Antibody Fv variants against ribosomal protein bS6

The target was bS6, a protein of the bacterial small ribosomal subunit. All structures and binding effects described here were predicted by computation, not measured.

Target sequence: MRNYELAYILDPELDEQSLAALEERIKGWIESTGGKIKTIDNWGKRRLAYPIKKRNDGYYYFVQIEIPPQAGVMIERDLRLSEQVLRFLISLQESV

Starting design: VH: EVTLKESGPALVKPTQTLTLTCTFSGFSESIDELDFGWIRQPPGKALEWLANIFPKDRKRYNPSLKNRLTISKDTSKNQVVLTMTNMDPVDTATYYCARDENDRFDVWGQGTMVTVSS VL: DIQMTQSPSSLSASVGDRVTITCLASEDIDYNVAWYQQKPGKAPKLLIYAATYLESGVPSRFSGSGSGTDYTLTISSLQPEDFATYYCQQEFILLLTFGGGTKVEIK

Co-folded model of the target and the binder:
């Protein structure tokens, strides 16, 4: 188990129900790997510096997770396949 | 005219905590609505990002330094403050503050040199 | 973290030369690149943002290009005031990295 930050930007055109459903799906993808969500920092809607998929803003999330070694690849695959995820980045957060 | 100015000690001893202040003037917006960052540059070396602060007290840190950094705003003084703990001689650098406007640093302070030495 | 590999680390050129500086990102950063000029003893100055957009007041001899992981700063005709160090910078999902810098020196 190693500590990572999962950052993602979600489609601002999602209605409340669709956004909540996507949030739960992302949590499920993390947990299905045996991973644990430590914190979720939801920044809400933020204007993008440059348009992404013709969107001018997005919902920003910064999530601290603890996941097994192979989980990152699986989570990235699920995020990449979702059209409603505008961007994502998984960064190792190992303390030195 | 928009200006940023860094202030803080020129000399810090190893293990001490550094506190740097960036003072803003000439901005039409409240600093609560603006994005700011801190960047450092060791003598003769490349720029290194330290931290950014955003509206609603949102913060981002360089992951390699996250445990040592705290960034905050003092709206009453028109200031952004950076604290860096456990200073070491390798932290000797010029420290800059800058406005982050739409994911770019468009306005920079002049920088302040901090030497970490016994 | 996304690394930015900047090349060359230094170059010598004459006034009037075309100068090209490159940055290679370790991951696709989708145009989230800025370029800065820094003269000795001075703070950096923004030249290019969003990979290709010229900051206000920057001479048109400066241009940016690229996509994906590969980005380039070009000075079409080097002027005496352009001898400086240049840095690229990425900001992908609010996590920032600078390149190692390119020192442009007079030949």
């Amino acid at each position: 188990m190693r500590n990572y930050e999962l950052a993602y930007i979600l489609d601002p055109e999602l209605d409340e129900q669709s956004l909540a459903a996507l949030e739960e799906r992302i949590k499920g993808w993390i947990e299905s790997t045996g991973g644990k969500i430590k914190t979720i920092d939801n920044w809400g809607k933020r204007r993008l510096a440059y348009p992404i998929k013709k969107r001018n803003d997005g919902y920003y999330y910064f999530v601290q997770i603890e996941i097994p070694p192979q989980a990152g690849v699986m989570i990235e695959r699920d995020l990449r396949l979702s059209e409603q995820v505008l961007r994502f980045l998984i960064s190792l957060q190992e303390s030195v | 005219e928009v200006t940023l100015k860094e202030s803080g000690p020129a000399l810090v001893k190893p293990t001490q905590t550094l506190t740097l202040t960036c003072t803003f003037s000439g901005f039409s917006e409240s600093i609560d609505e603006l994005d700011f960052g801190w960047i450092r540059q060791p003598p003769g070396k490349a720029l290194e990002w330290l931290a950014n602060i955003f509206p609603k007290d949102r913060k981002r840190y360089n992951p390699s330094l996250k445990n040592r950094l705290t960034i905050s705003k003092d709206t009453s003084k028109n200031q952004v403050v950076l604290t860096m703990t456990n200073m070491d001689p390798v932290d000797t650098a010029t420290y800059y503050c800058a406005r982050d406007e739409n994911d770019r640093f468009d306005v920079w302070g002049q920088g302040t040199m901090v030497t970490v030495s016994s | 973290d996304i690394q930015m590999t900047q090349s060359p680390s230094s170059l010598s050129a004459s006034v009037g030369d075309r100068v090209t500086i490159t940055c290679l990102a370790s991951e696709d950063i989708d145009y989230n690149v800025a370029w800065y000029q820094q003269k000795p003893g001075k703070a950096p100055k923004l030249l290019i943002y969003a990979a290709t957009y010229l900051e206000s007041g920057v001479p048109s001899r400066f241009s940016g290009s690229g996509s994906g992981t590969d980005y380039t700063l070009t000075i079409s005709s080097l002027q005496p005031e352009d001898f400086a160090t240049y840095y690229c910078q990425q900001e992908f999902i609010l996590l920032l990295t600078f390149g190692g810098g390119t020192k442009v020196e007079i030949k």

The starting Fv sat across the target's strands and adjoining loops. Numbering ran sequentially along each chain, with antibody residues marked heavy or light and target residues left unmarked. Light Ile93 nestled among Ala7, Ile9, Tyr60, Phe62, Arg87 and Phe88, while light Leu94 met Trp43, Arg46, Tyr60 and Phe62. Light Phe92 and light Ile2 covered Leu89. Heavy Phe54, heavy Arg58 and heavy Arg60 gathered around Trp43, and heavy CDR3 rested on Ala49. Salt bridges joined heavy Asp35 to Arg46, heavy Arg60 to Glu5, and light Asp30 to Arg87. This design was the first incumbent, meaning the best so far, on which each trial was built.

1. Taken together, heavy F54H/R58G and light Y49N/L94F appeared to disfavor predicted binding. Heavy Gly58 lacked the arginine's hydrogen bonds to the backbone of Asn42 and Trp43, and both heavy His54 and light Phe94 lost touch with Arg46. Light position 49 had no stable contact either way. No single change could be blamed, and the incumbent stayed.

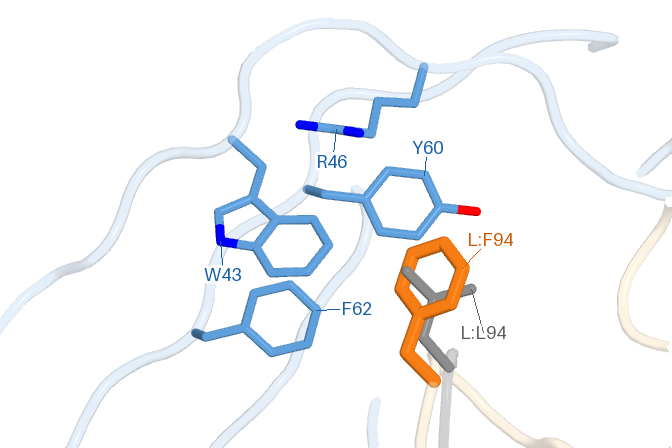
Light L94F with Trp43, Arg46, Tyr60 and Phe62, showing the old side chain in gray, the new in orange and target residues in blue. Dashes in these pictures mark polar contacts in a single prediction; some don't hold up in repeat predictions, and the text doesn't count them.

2. The light L94V variant's predicted affinity sank far below the incumbent's. In light CDR3, valine still met Trp43, Tyr60 and Phe62 but no longer reached Arg46. Valine is shorter than leucine and branches nearer the backbone, so it probably filled this aromatic patch less well.

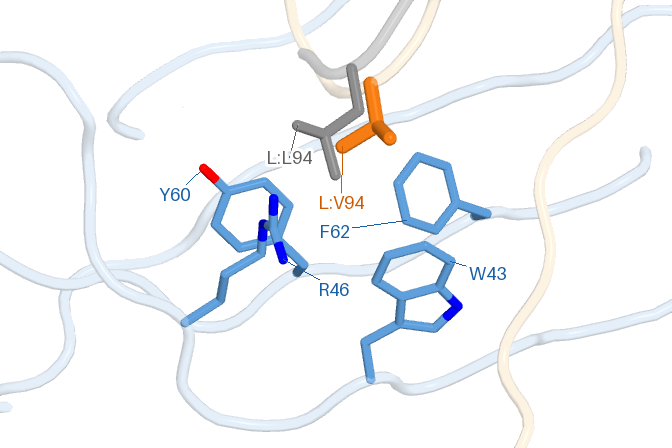
Light L94V with Trp43, Arg46, Tyr60 and Phe62.

3. The heavy D103Q variant's modelled grip was about as tight as before. Glutamine in heavy CDR3 lay against Ala49 as aspartate had, suggesting that the negative charge was dispensable. Heavy Lys66 gained a hydrogen bond to Gln93, but the change was not kept.

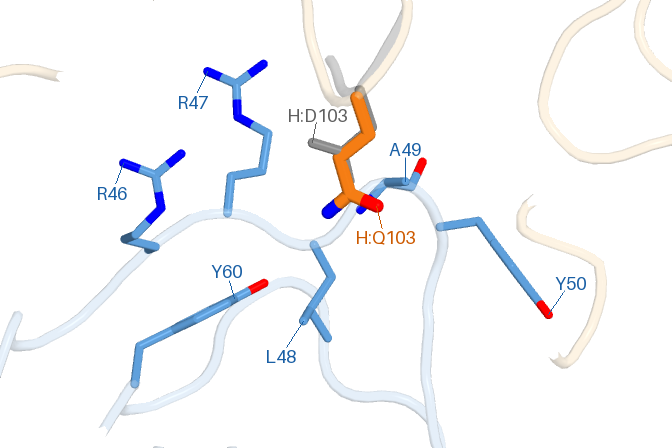
Heavy D103Q near Arg46, Leu48, Ala49 and Tyr50.

4. Light D30A/Y49F/I93T/L95F was predicted to weaken binding greatly, and the Fv could not be placed reliably. The changes removed the charge paired with Arg87 and put a smaller, polar threonine where light Ile93 had met a largely hydrophobic surface. Either might have hurt, although the two new phenylalanines could not be cleared of blame.

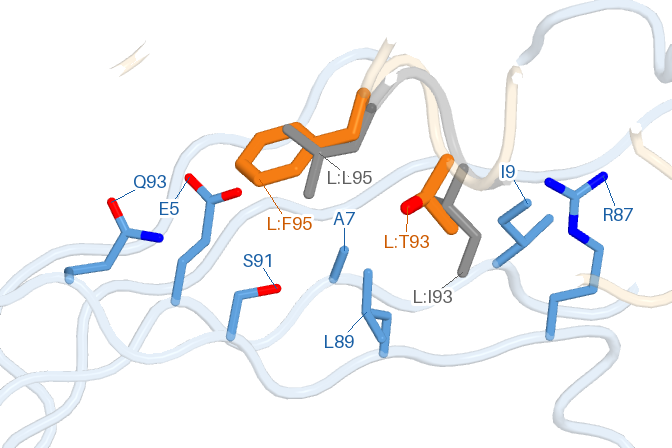
Light I93T/L95F with Ala7, Ile9, Arg87, Leu89 and Ser91.

5. With heavy K59A/R60E/N102G and light N32F, the computed interaction lost much strength against the incumbent. No trustworthy arrangement of the complex emerged. Reversing the charge of heavy Arg60 would set a glutamate against Glu5, a plausible source of repulsion that this trial did not isolate.

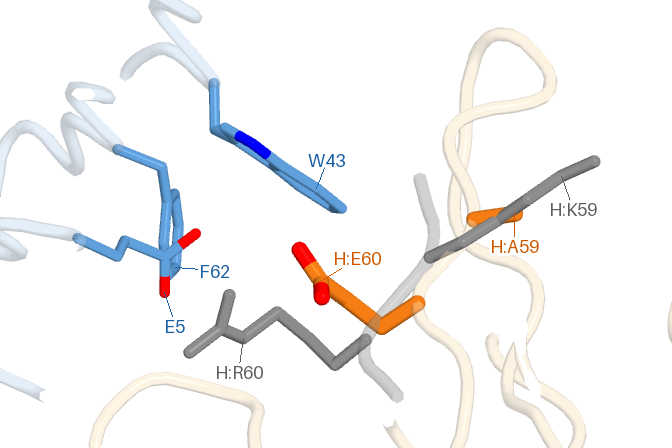
Heavy K59A/R60E with Glu5, Trp43 and Phe62.

6. Taken on its own, light I93Y appeared to disfavor predicted binding strongly. Isoleucine had fitted against the strands around Ala7, Ile9 and Phe62, whereas tyrosine left the binding geometry uncertain. Its large, rigid ring and polar hydroxyl probably suited that snug site poorly.

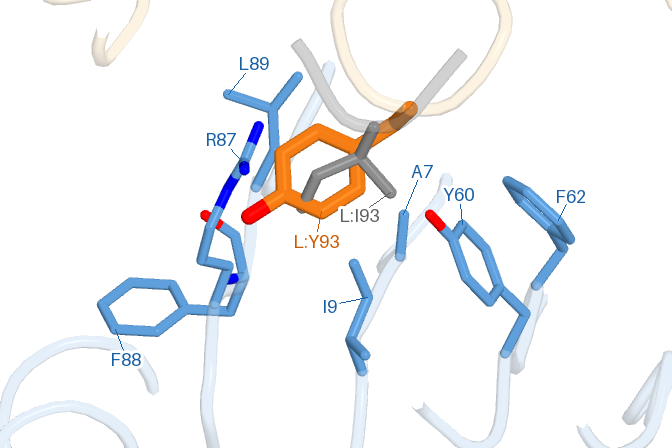
Light I93Y with Ala7, Ile9, Tyr60, Phe62 and Arg87.

7. The heavy R58V variant's expected affinity fell far below the incumbent's. Valine in heavy CDR2 still touched Trp43, but its side chain could not hydrogen-bond to the backbone of Asn42 and Trp43. Heavy Arg60 also came off Trp43, and heavy Asn102 off Ala49. The arginine's long polar reach seemed to help seat the Fv.

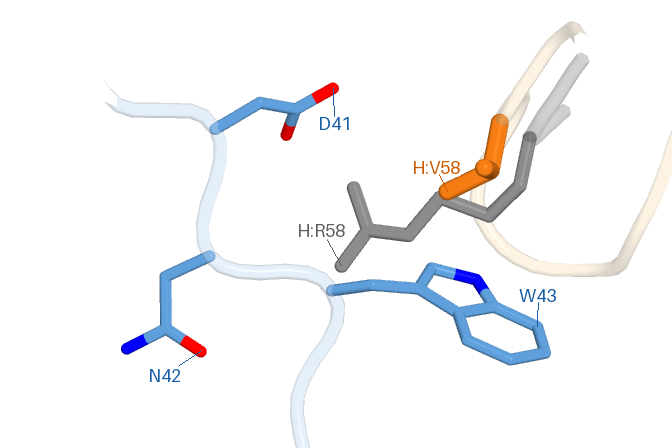
Heavy R58V beside Asp41, Asn42 and Trp43.

8. The heavy K59F variant's predicted grip was looser than before. Both side chains only grazed Trp43 from heavy CDR2, and light Asp30 gained packing against Arg87. These contacts did not explain the loss.

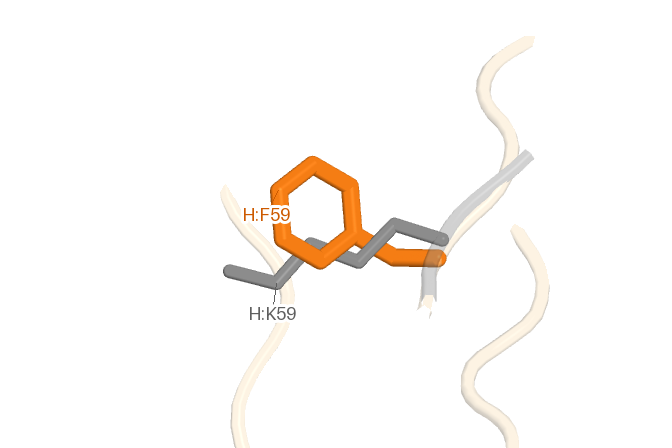
Heavy K59F, with no target residue close enough to draw.

9. Light D30W had essentially no effect on computed binding and was not kept. In light CDR1, the salt bridge to Arg87 gave way to tryptophan packing against the same residue. Aromatic rings can lie favorably along arginine, so one interaction may have replaced the other. Elsewhere, heavy Lys66 gained a hydrogen bond to Gln93 and heavy Asn102 left Ala49.

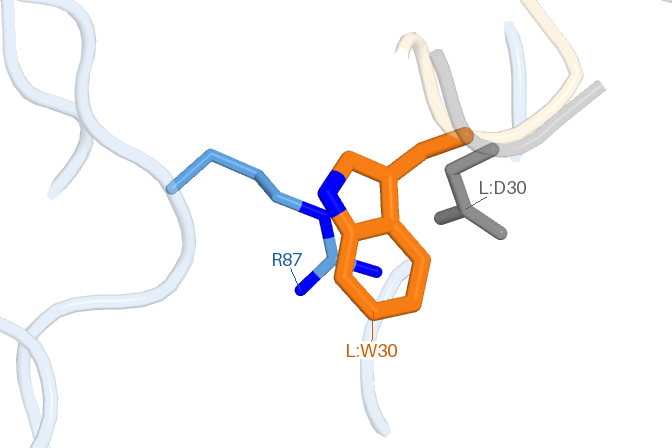
Light D30W beside Arg87.

10. The heavy F54W variant's modelled interaction lost strength against the incumbent. Tryptophan preserved this heavy CDR2 position's contacts with Trp43 and Arg46, but the salt bridge from heavy Asp35 to Arg46 disappeared. The larger ring may have disturbed that neighboring charge pair.

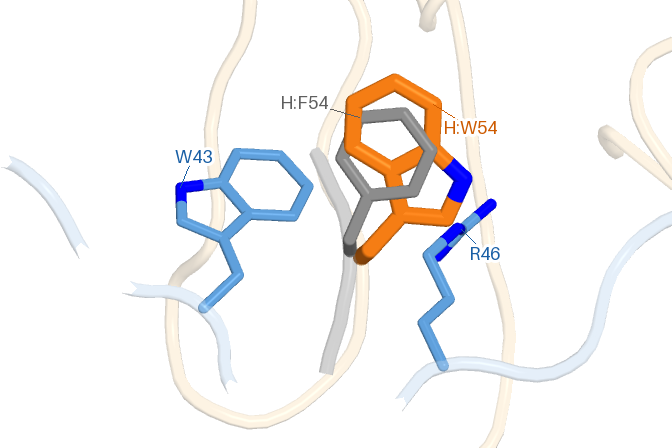
Heavy F54W with Trp43 and Arg46.

11. By itself, light L94W appeared to disfavor predicted binding sharply. Tryptophan touched the same target residues as leucine, while heavy Phe54 lost contact with Arg46. Since the smaller valine had also fared badly, the site seemed to need a particular shape as well as hydrophobic character.

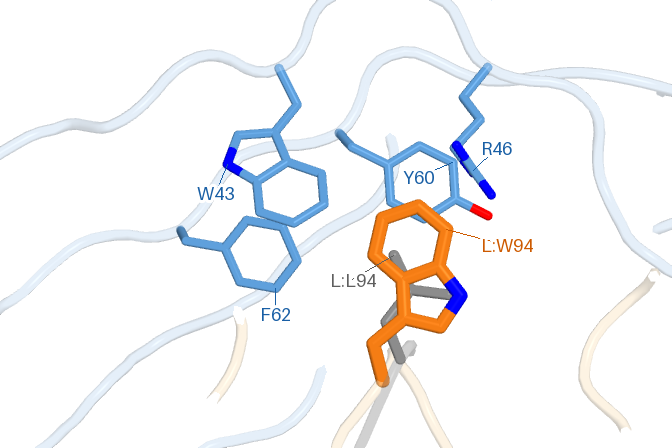
Light L94W with Trp43, Arg46, Tyr60 and Phe62.

12. With heavy F54V/R58N and light D30K/Y49F, predicted affinity dropped far below the incumbent's. The complex was too uncertain for new contacts to be read. Two side chains beside Trp43 had shrunk and a positive charge had replaced the partner of Arg87, but their effects could not be separated.

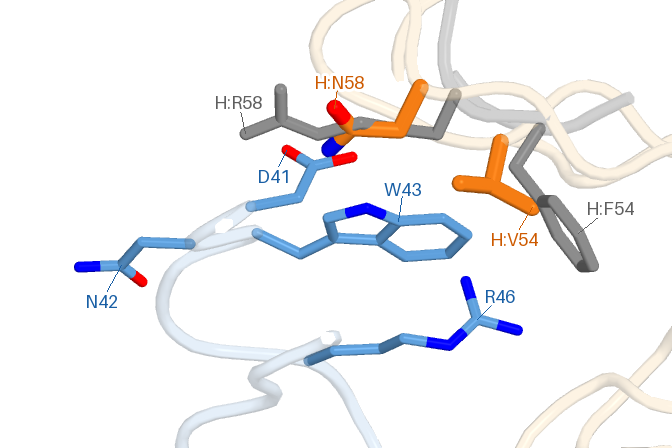
Heavy F54V/R58N with Asp41, Asn42, Trp43 and Arg46.

13. The heavy N102M variant's computed grip was neither clearly tighter nor looser than before. Methionine kept the contact with Ala49 and also reached Arg47 from heavy CDR3. That extra reach apparently counted for little, and the incumbent stood.

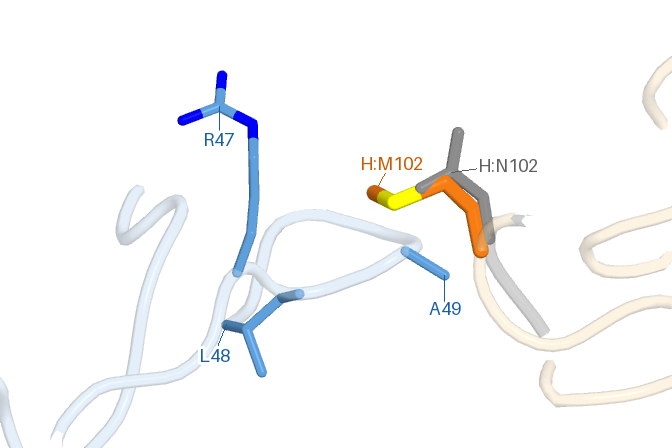
Heavy N102M with Arg47, Leu48 and Ala49.

14. Heavy F54V/D103S with light Y49A/L95M weakened predicted binding. Heavy Val54 held Trp43 but lost Arg46, and heavy Ser103 no longer rested on Ala49. Light Met95 merely brushed Leu89, and light position 49 remained without a lasting contact. The thinner heavy-chain packing was a possible cause.

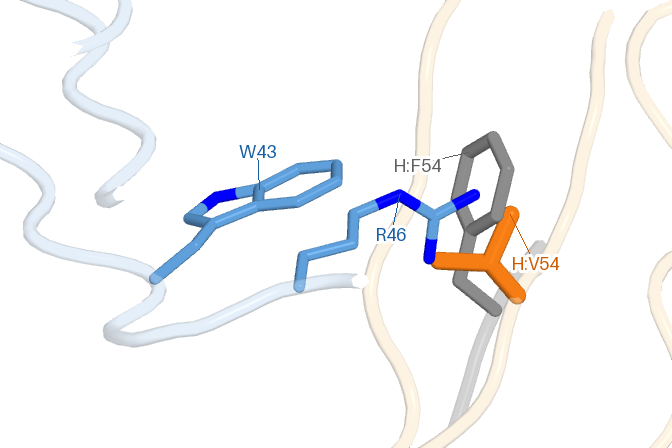
Heavy F54V with Trp43 and Arg46.

15. The light A51I variant's modelled interaction gained strength over the incumbent, and the change was carried forward. Neither residue at this light CDR2 position made stable contact with the target, and heavy Asn102 eased away from Ala49. The contacts offered no explanation for the gain.

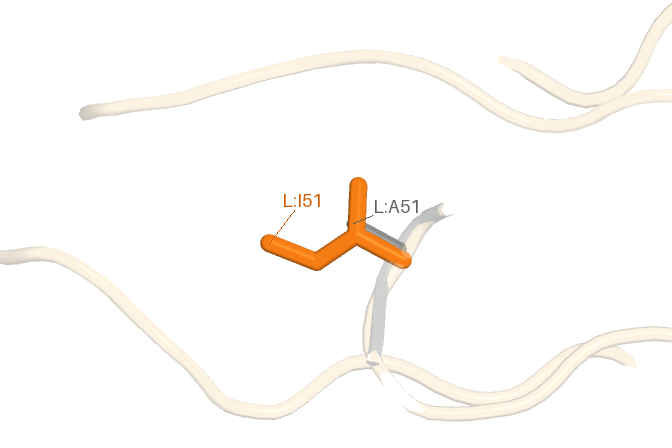
Light A51I, with no target residue close enough to draw.

16. Taken alone, light I93R appeared to disfavor predicted binding severely relative to the new incumbent. As with tyrosine, no dependable placement was found. Burying a long, charged side chain near Ala7 and Ile9, beside the positive Arg87, was probably costly.

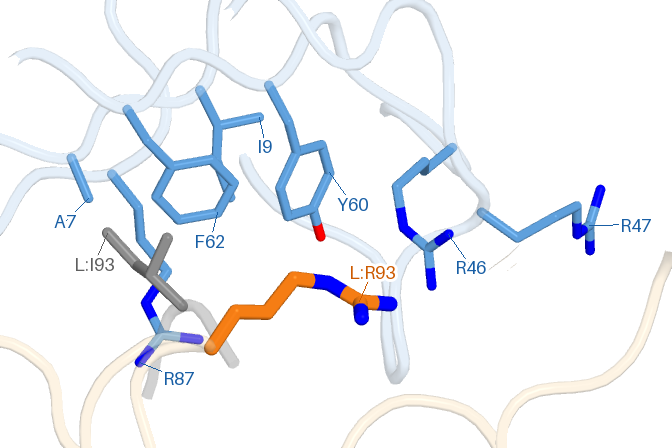
Light I93R with Ala7, Ile9, Tyr60, Phe62 and Arg87.

17. With heavy F54Y/N102T/D103Q and light I93L, expected affinity rose above the incumbent's, and all four changes were kept. Light Leu93 stayed on Ala7, Ile9, Arg87 and Phe88, trading Tyr60 and Phe62 for Tyr8 and Leu89, while light Ile2 left Leu89. Heavy Tyr54 retained Trp43 and Arg46. Heavy Thr102 settled against Ala49, which heavy Gln103 now only skimmed. Preserving aromatic character at heavy 54 and aliphatic character at light 93 plausibly suited the surface, but no one change could take the credit.

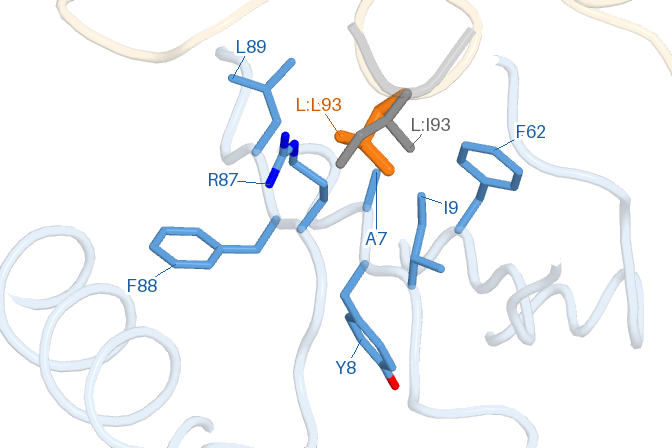
Light I93L with Ala7, Tyr8, Ile9, Arg87, Phe88 and Leu89.

18. The light Y53N variant's predicted grip was tighter than before, and it became the incumbent. Neither tyrosine nor asparagine engaged the target consistently from this light CDR2 position, and heavy Thr102 lost its packing against Ala49. Again, the contacts left the gain unexplained.

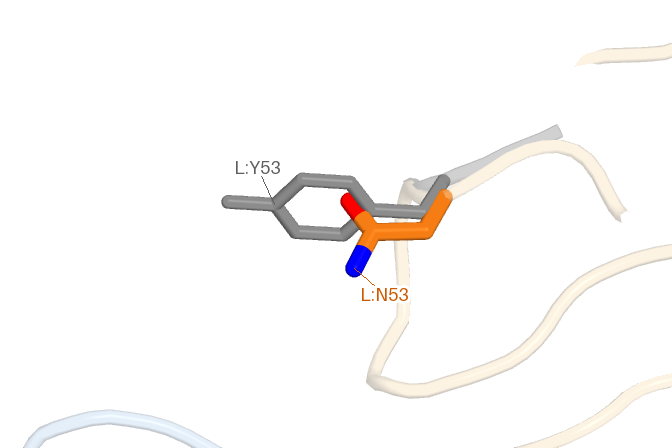
Light Y53N, with no target residue close enough to draw.

The best design overall carried heavy F54Y/N102T/D103Q and light A51I/Y53N/I93L. It was predicted to bind far better than the start, with a confidently modelled interface. The original salt bridges remained, heavy Gln103 hydrogen-bonded to the backbone of Ala49, and heavy Lys66 to Gln93. Light Asp30 and light Tyr31 made backbone hydrogen bonds to Tyr50.

Final design: VH: EVTLKESGPALVKPTQTLTLTCTFSGFSESIDELDFGWIRQPPGKALEWLANIYPKDRKRYNPSLKNRLTISKDTSKNQVVLTMTNMDPVDTATYYCARDETQRFDVWGQGTMVTVSS VL: DIQMTQSPSSLSASVGDRVTITCLASEDIDYNVAWYQQKPGKAPKLLIYAITNLESGVPSRFSGSGSGTDYTLTISSLQPEDFATYYCQQEFLLLLTFGGGTKVEIK

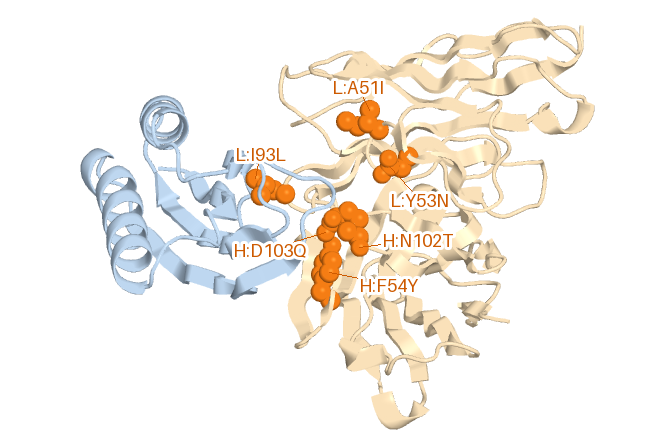
The whole final complex, with the target pale blue, the binder pale orange and side chains that differ from the start as orange spheres.

For this target, the predictions favored medium-sized aliphatic side chains against the strands: leucine or isoleucine at light 93, and leucine at light 94. Around Trp43 they favored arginine at heavy 58, reaching the target backbone, and phenylalanine or tyrosine at heavy 54. The best designs also retained heavy Asp35 opposite Arg46 and heavy Arg60 opposite Glu5, though neither was changed alone. Light 30, heavy 102 and heavy 103 tolerated the single changes tried, while light Ile51 and light Asn53 were favored without any direct role being evident. The predictions argued against tyrosine or arginine at light 93, valine or tryptophan at light 94, tryptophan at heavy 54, valine at heavy 58 and phenylalanine at heavy 59. At the center of this interface, matching shape seemed to matter more than adding bulk.